Shaping a nanobody to a Shewanella acetyltransferase

A surface that mixes hydrophobic side chains with exposed backbone poses a double problem: a binder must cover the greasy parts while replacing the hydrogen bonds that the polar parts made with water. This site, on a GCN5-related N-acetyltransferase from Shewanella, was such a surface. The binder was a nanobody, numbered sequentially along its chain.

Target: MANNLEKYTSATQTLCASFTLENAYISPLITADIAALKAIGMHPDIWRFARFPKETTDAFDCYLKRVLSEPNSLLFTIRCGSTHKAIGFTRLKNINLAEKRAEIGTWLTGEYQGKKLNRYIKQQVLKVGFNILQLDEIYCYVTENNQPSIKSLLAFGFQIDANKQRLSPTQKGLLEIPQHYIFITAAQFNSLNKP

Starting nanobody: QVQLVESVGGLVQPGDSLRLSCAASGPPFRLYSMAWFRQVPGKEREFVSHIISDGRTKYADSVEGRFTISRDSAKRTVYLQMNTLAPEDTAAYYCAAVLNFTIIFTKPEQFTSWGQGTLVTVSS

Predicted starting complex, target first:
């Protein structure tokens, strides 16, 4: 079952061949992962910087249903390298093959936040975008108050384009705060992965 | 920006079978979900069938048991085998695609690439 699914996404097969027991990996998100992702989505840190009006357990179910149904979006389950259990999810969305751009979204597990997992997961998702989809640029919007995500992206090699900043309401919708446009190019990613 | 080209349809009699194909070109075929829709003049496009890259399928109630969707990754082609055709199956048939390999889609606005359509006529 898992091998047949990985056969349909060459990036997943490639990444699985390169992972170690303690490293997390990505695989195509399947319907069977939804229950585990619900449990992960109950963690407060996922919602701390997200713009959602809902605060009930049903809010994550609605969010996940919406994300699952987005077109031009490839969703991946993040799995523990040693147990193979789902520990989070990530995605490429707003994939624009004509402009060769896509947006990355990564949702971290509570018990695995702050570990090297974020760097390794970003590397695997970027390989899908740059190597499989042949994109030129991968980006995300991060609110100014999400300093952990900003620091993690910059340390990886992303950079901020101050000319593409936008405003986003806060969790309560009373204040708008800047969202930084944070991106990496294929050339920059390739130079990070060369000897 | 996958490009989709449907096979030529046809004129058939009730009870006949017809196989449509849709060739895809462009980005990696395995990342796309593929669907068939149909449209009778004056009506909205109607969902017929969808196949996800892992082989899962869904059919409209009106065609289930009679139509079979399939895909051939080596030929970058999706097929619609239509058996036991009836006059109510007369329509323009459209191939559609979307970058998503996780769930079934059934609404036309969820698909971002479309073929030009091919006419299937089942005589009454």
């Amino acid at each position: 079952m898992a091998n047949n699914l990985e056969k349909y996404t060459s990036a997943t097969q490639t990444l699985c061949a390169s992972f170690t027991l303690e490293n997390a990996y990505i695989s195509p998100l399947i319907t069977a992962d939804i229950a585990a992702l619900k449990a992960i989505g109950m963690h407060p840190d996922i919602w701390r910087f997200a713009r959602f009006p809902k605060e009930t357990t049903d809010a994550f179910d609605c969010y996940l249903k919406r994300v699952l149904s987005e077109p031009n979006s490839l969703l991946f389950t993040i799995r523990c390298g040693s147990t193979h259990k789902a520990i989070g999810f990530t995605r490429l969305k707003n994939i624009n093959l004509a402009e060769k751009r896509a947006e990355i979204g990564t949702w971290l597990t509570g018990e695995y936040q702050g570990k090297k997992l974020n760097r390794y997961i970003k590397q695997q998702v970027l390989k899908v975008g740059f190597n499989i989809l042949q994109l030129d640029e991968i980006y995300c919007y991060v609110t100014e108050n999400n300093q952990p995500s900003i620091k993690s992206l910059l340390a990886f090699g992303f950079q901020i384009d101050a000319n593409k900043q936008r405003l986003s309401p806060t969790q309560k919708g009373l204040l708008e705060i800047p969202q930084h446009y944070i991106f990496i190019t294929a050339a920059q990613f390739n130079s990070l992965n060369k000897p | 920006q996958v490009q989709l080209v449907e096979s030529v349809g046809g004129l058939v009699q009730p009870g006949d079978s017809l196989r449509l194909s849709c060739a895809a070109s462009g980005p990696p075929f395995r990342l796309y979900s593929m669907a068939w829709f149909r449209q009778v003049p004056g009506k909205e496009r109607e969902f017929v069938s969808h196949i996800i890259s892992d082989g899962r399928t869904k059919y409209a109630d009106s065609v289930e048991g009679r139509f079979t969707i399939s895909r051939d990754s080596a030929k970058r082609t999706v097929y619609l085998q239509m058996n036991t055709l009836a006059p109510e199956d007369t329509a323009a048939y459209y191939c559609a695609a979307v970058l998503n390999f996780t769930i079934i889609f059934t609404k036309p606005e969820q698909f971002t690439s479309w073929g030009q359509g091919t006419l299937v006529t089942v005589s009454s």

All structures and binding changes described here came from computation, and none was observed in an experiment.

At the start, the nanobody's CDR3 loop lay along target residues 68–76, CDR1 met target L74, L97, I132 and L133, and CDR2 reached target T31. Each step was made on the current lead, the best design up to then, and compared with it.

Step 1, F105→Y in CDR3, was predicted to weaken binding greatly. The phenylalanine had rested against target S69, and the tyrosine variant could not be placed reliably on the target. An added hydroxyl may have been awkward to accommodate there. The starting design remained the lead.

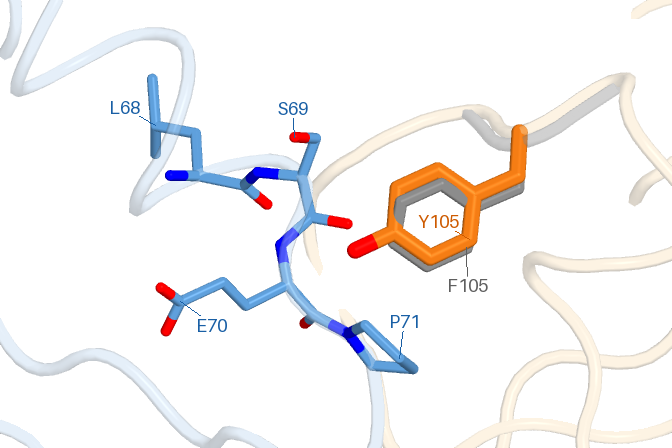
F105→Y overlaid on the earlier pose near target L68 to P71, with the old side chain gray, the new one orange and target residues blue. The close-ups each come from a single predicted structure, whose polar contacts are dashed; a bond that most other predictions lack is treated as absent in the text.

Step 2 combined P28→L and L31→F in CDR1, and predicted affinity was higher. Binder position 28 moved from target I132 to L97 and L133, while position 31 kept target L74 and L133 and added I132. Binder P27 lost contact with target L97. Larger nonpolar side chains plausibly covered this hydrophobic patch better, though neither replacement was tested alone. Both entered the current lead.

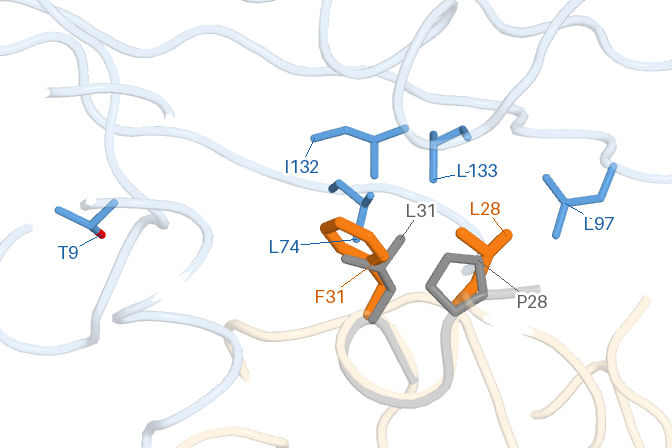
P28→L and L31→F with target L74, L97, I132 and L133.

In step 3, D54→E in CDR2 and T102→Y in CDR3 left the design far less likely to bind, by the model. Binder D54 had only grazed target L5, whereas T102 had both touched target L29 and hydrogen-bonded to its backbone. No dependable complex emerged to separate their effects, and the pair was dropped.

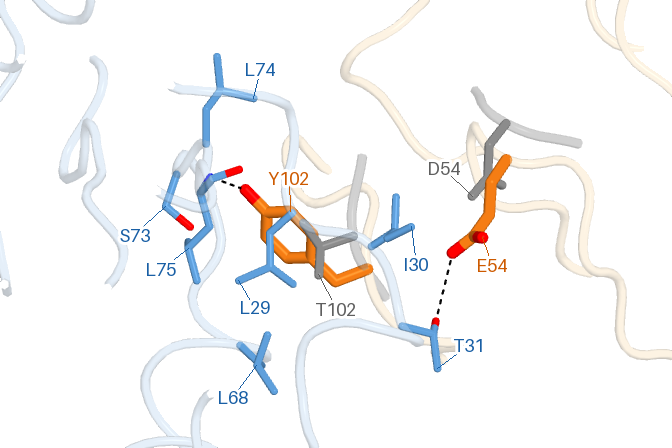
D54→E and T102→Y near target L29, I30, T31 and L75.

Step 4 made T102→Y alone, and predicted binding was sharply reduced. Again the model found no convincing arrangement, so this replacement could account for the previous result by itself. Threonine holds its hydroxyl close to the main chain, and the much longer tyrosine probably could not reproduce that snug fit to target L29. T102 stayed.

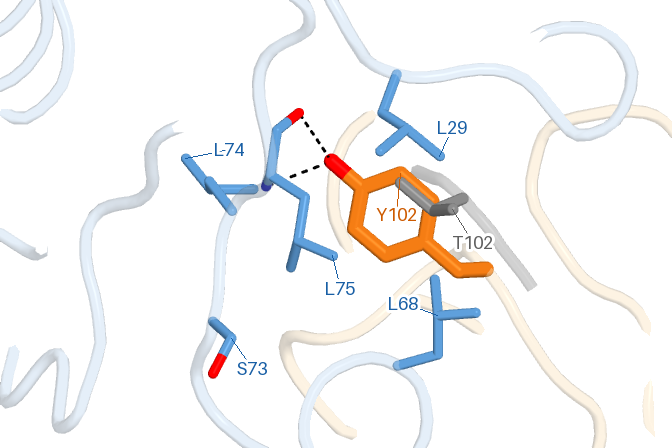
T102→Y near target L29, L68 and L75.

With F105→N in step 5, predicted affinity was lower. The small amide only brushed target S69, where the ring had made firm contact, and binder T102 lost its hydrogen bond to the target L29 backbone. The ring may therefore have helped to brace the rest of CDR3, and it was retained.

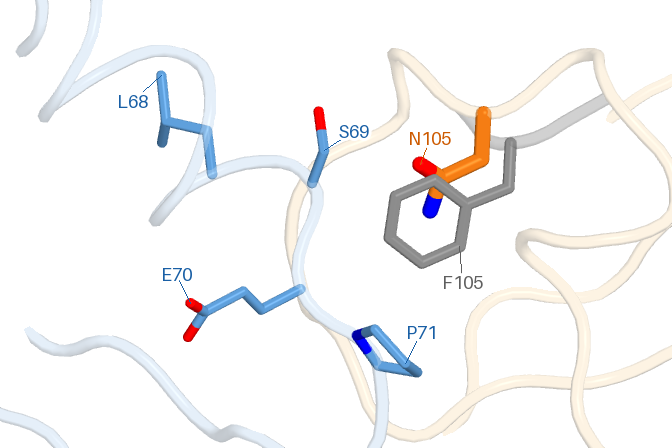
F105→N beside target L68, S69, E70 and P71.

Step 6, V98→F in CDR3, was predicted to weaken binding severely. Valine had sat against the ring of target P71, but the variant had no trustworthy placement. A phenyl group was perhaps too bulky where the two loops met, and the lead kept its valine.

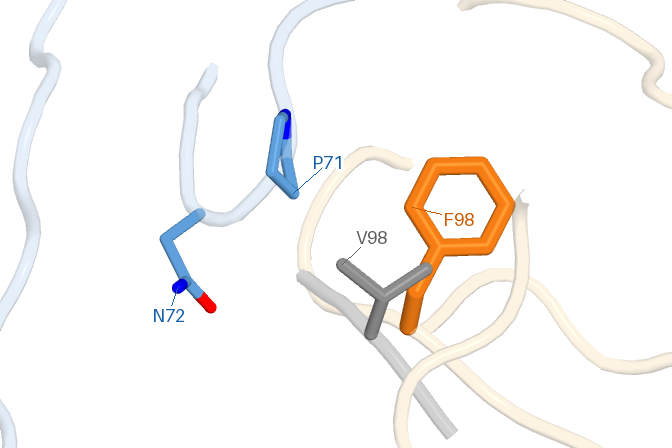
V98→F beside target P71 and N72.

Step 7 paired L99→M with T102→Y, both in CDR3, and predicted binding fell steeply. Binder L99 had joined its backbone to those of target N72 and S73 through hydrogen bonds, while touching target N72, I95 and L97. The variant gave no reliable complex and was discarded. Since T102→Y had done as much alone, this said little about methionine.

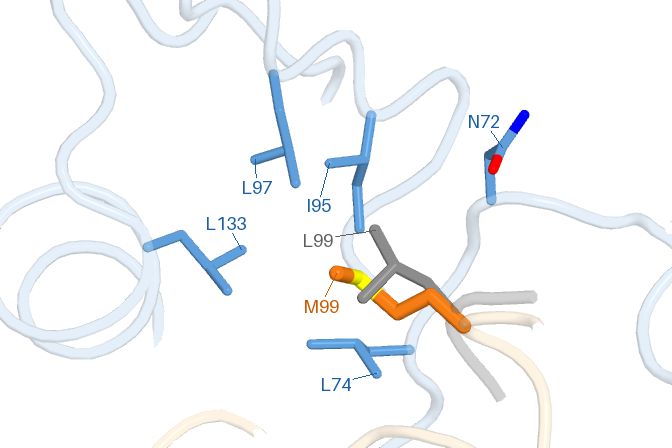
L99→M among target N72, L74, I95 and L97.

After F29→W in CDR1, in step 8, the model rated binding much less likely. Binder F29 had no persistent contact with the target, and the variant's position was uncertain, so contacts did not explain the loss. The larger ring may have disturbed the nanobody's own loop structure. F29 was kept.

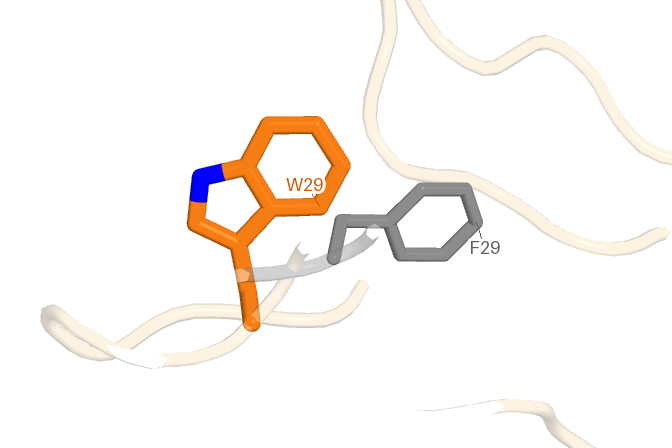
F29→W overlaid on the earlier pose, with no target residue near enough to draw.

Step 9, I103→S in CDR3, was predicted to strengthen binding greatly. Isoleucine had leaned on target L68, whereas serine hydrogen-bonded to that residue's backbone. Binder N100 also gained hydrogen bonds to the target E70 and S73 backbones, and F105 gained contact with target E70. Binder L28 lost its contact with target L97, and L99 its packing against target N72. A small polar residue apparently let CDR3 settle against the exposed main chain. This design became the current lead.

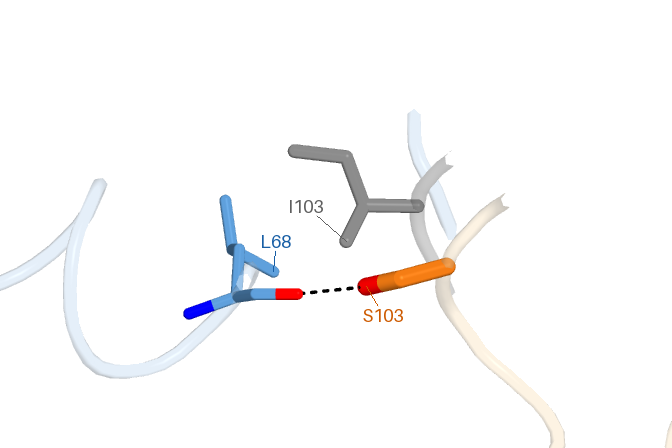
I103→S beside target L68.

Predicted affinity was far lower in step 10, with S53→D in CDR2 and L99→M in CDR3. Binder S53 had made no lasting contact, while L99 had paired with the target N72 and S73 backbones and lain against target I95 and L97. The new charge or the more flexible methionine could have been responsible, but without a credible complex the cause stayed open. Neither was kept.

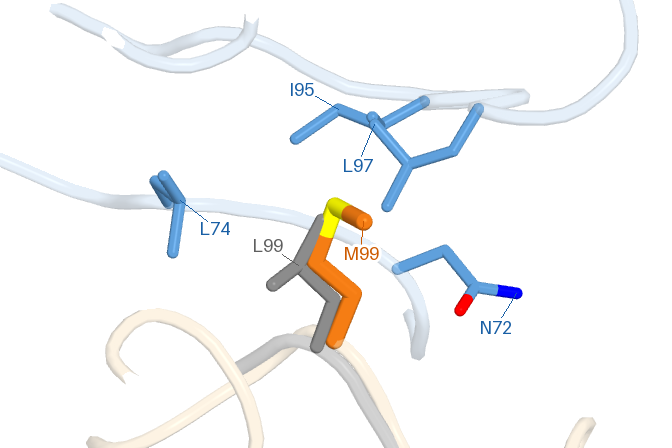
L99→M overlaid on the earlier pose near target N72, L74, I95 and L97.

In step 11, N100→K in CDR3 strongly reduced predicted binding. Asparagine had hydrogen-bonded to the backbones of target E70 and S73, and the lysine variant could not be positioned with confidence. A short amide can both donate and accept hydrogen bonds, whereas lysine's distant charged tip only donates, which probably suited this loop poorly. N100 remained.

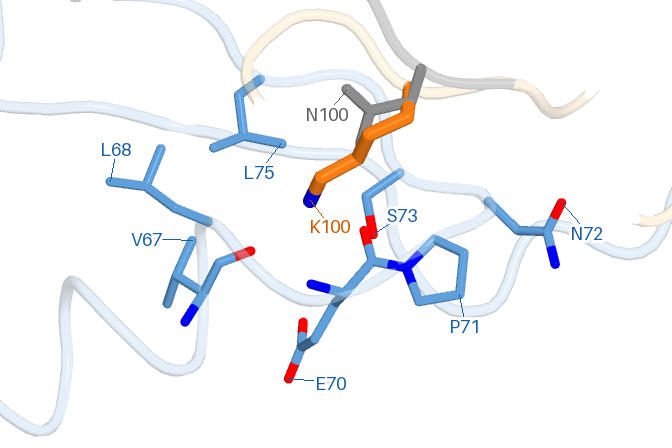
N100→K overlaid on the earlier pose near target E70, P71, N72 and S73.

Step 12 brought F101→W and T102→L into CDR3, and the design was less likely to bind, by the model. Tryptophan kept contact with target P28, L74 and L75, lost F76, and hydrogen-bonded to the target L29 backbone. Leucine gave up threonine's bond to that backbone and lay against target L29, I30 and L75. The nanobody shifted: its D54 replaced R56 as the partner of target T31, L99 moved off target L97, and N100 lost its bond to target S73. The combined bulk may have displaced the loop, and both replacements were dropped.

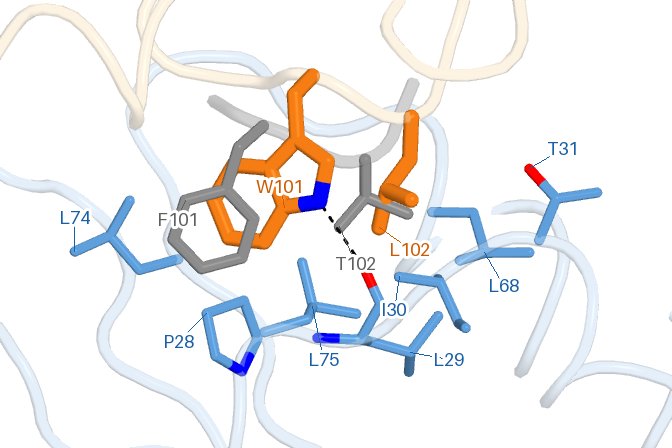
F101→W and T102→L among target P28, L29, I30, L74 and L75.

For step 13, R56→S in CDR2 and L99→I in CDR3, predicted binding was essentially unchanged. Serine lost arginine's hydrogen bond to target T31. Isoleucine preserved the backbone pairing and the contacts with target I95 and L97, adding L74. Either both replacements mattered little or their effects cancelled, and the lead stayed as it was.

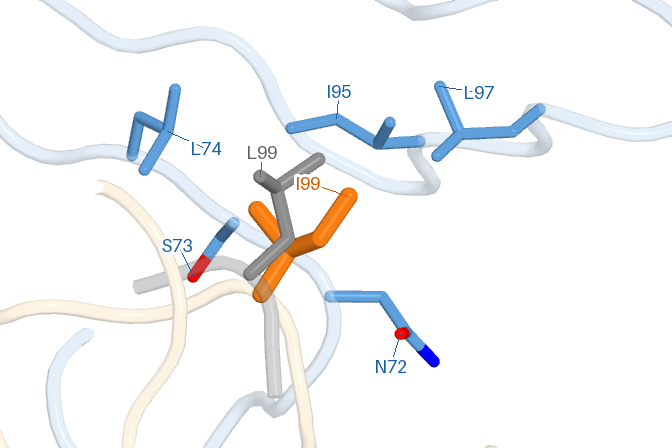
L99→I among target N72, S73, L74, I95 and L97.

Step 14, S53→L in CDR2, improved predicted binding. Where serine had found no stable partner, leucine reached target P28, probably covering more of its nonpolar ring. Binder D54 gained contact with target I30 and a hydrogen bond to the T31 backbone, while R56 lost its bond to T31. Binder L28 also regained target L97. L53 joined the current lead.

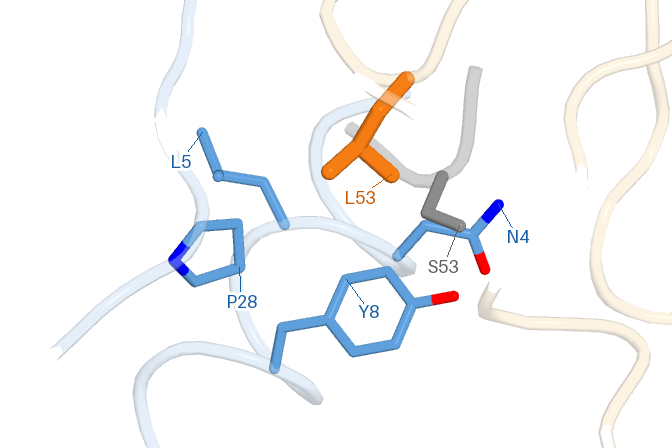
S53→L near target N4, L5, Y8 and P28.

With F105→K in CDR3, in step 15, predicted affinity was much lower. The ring had spanned target S69, E70 and P71, while lysine made only a hydrogen bond to the E70 backbone. Binder R56 gained contact with target T31, but V98 left target P71 and L99 lost its backbone pairing with target N72 and S73. Together with the tyrosine and asparagine results, this suggested that a wholly nonpolar ring helped seat CDR3. F105 was retained.

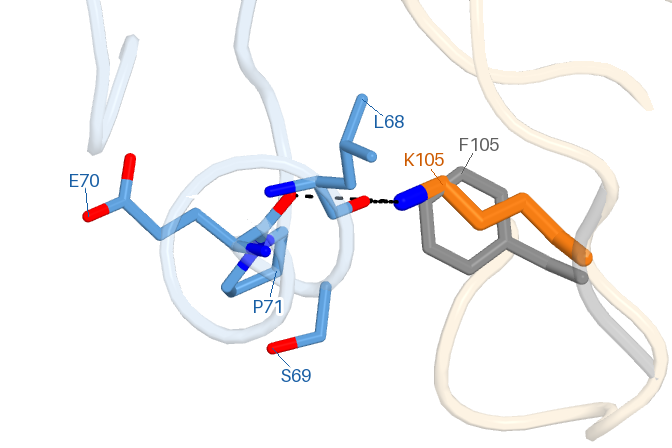
F105→K beside target L68, S69, E70 and P71.

The best design overall was that of step 14, carrying P28→L, L31→F, S53→L and I103→S. Its modelled interface was confident, and its predicted binding was far better than at the start.

Final nanobody: QVQLVESVGGLVQPGDSLRLSCAASGPLFRFYSMAWFRQVPGKEREFVSHIILDGRTKYADSVEGRFTISRDSAKRTVYLQMNTLAPEDTAAYYCAAVLNFTSIFTKPEQFTSWGQGTLVTVSS

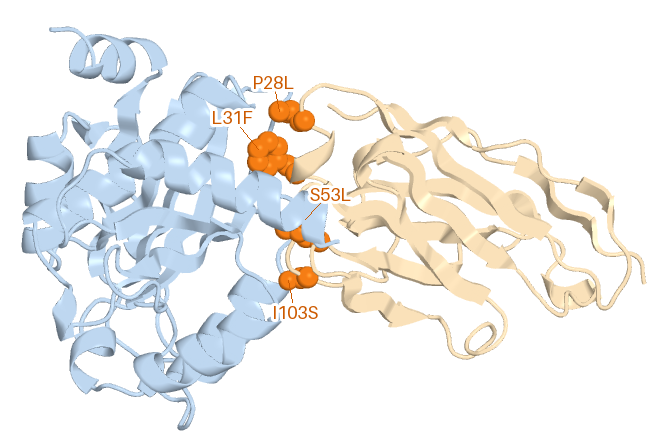
The whole final complex, with the target pale blue, the binder pale orange and side chains that differ from the start as orange spheres.

The predictions favored a binder whose CDR3 satisfied the target's exposed backbone with short polar side chains: N100 for target E70 and S73, T102 for target L29, and S103 for target L68. Backbone pairing from binder position 99, with leucine or possibly isoleucine there, accompanied these bonds.

Around them, the predictions favored nonpolar cover: binder L28 and F31 over target L74, L97, I132 and L133, binder L53 and F101 at target P28, a compact V98 at target P71, and F105 across target S69 to P71. They argued against larger aromatic side chains at binder positions 29, 98 and 102, enlarging 101 and 102 together, lysine at 100, and polar or charged groups at 105.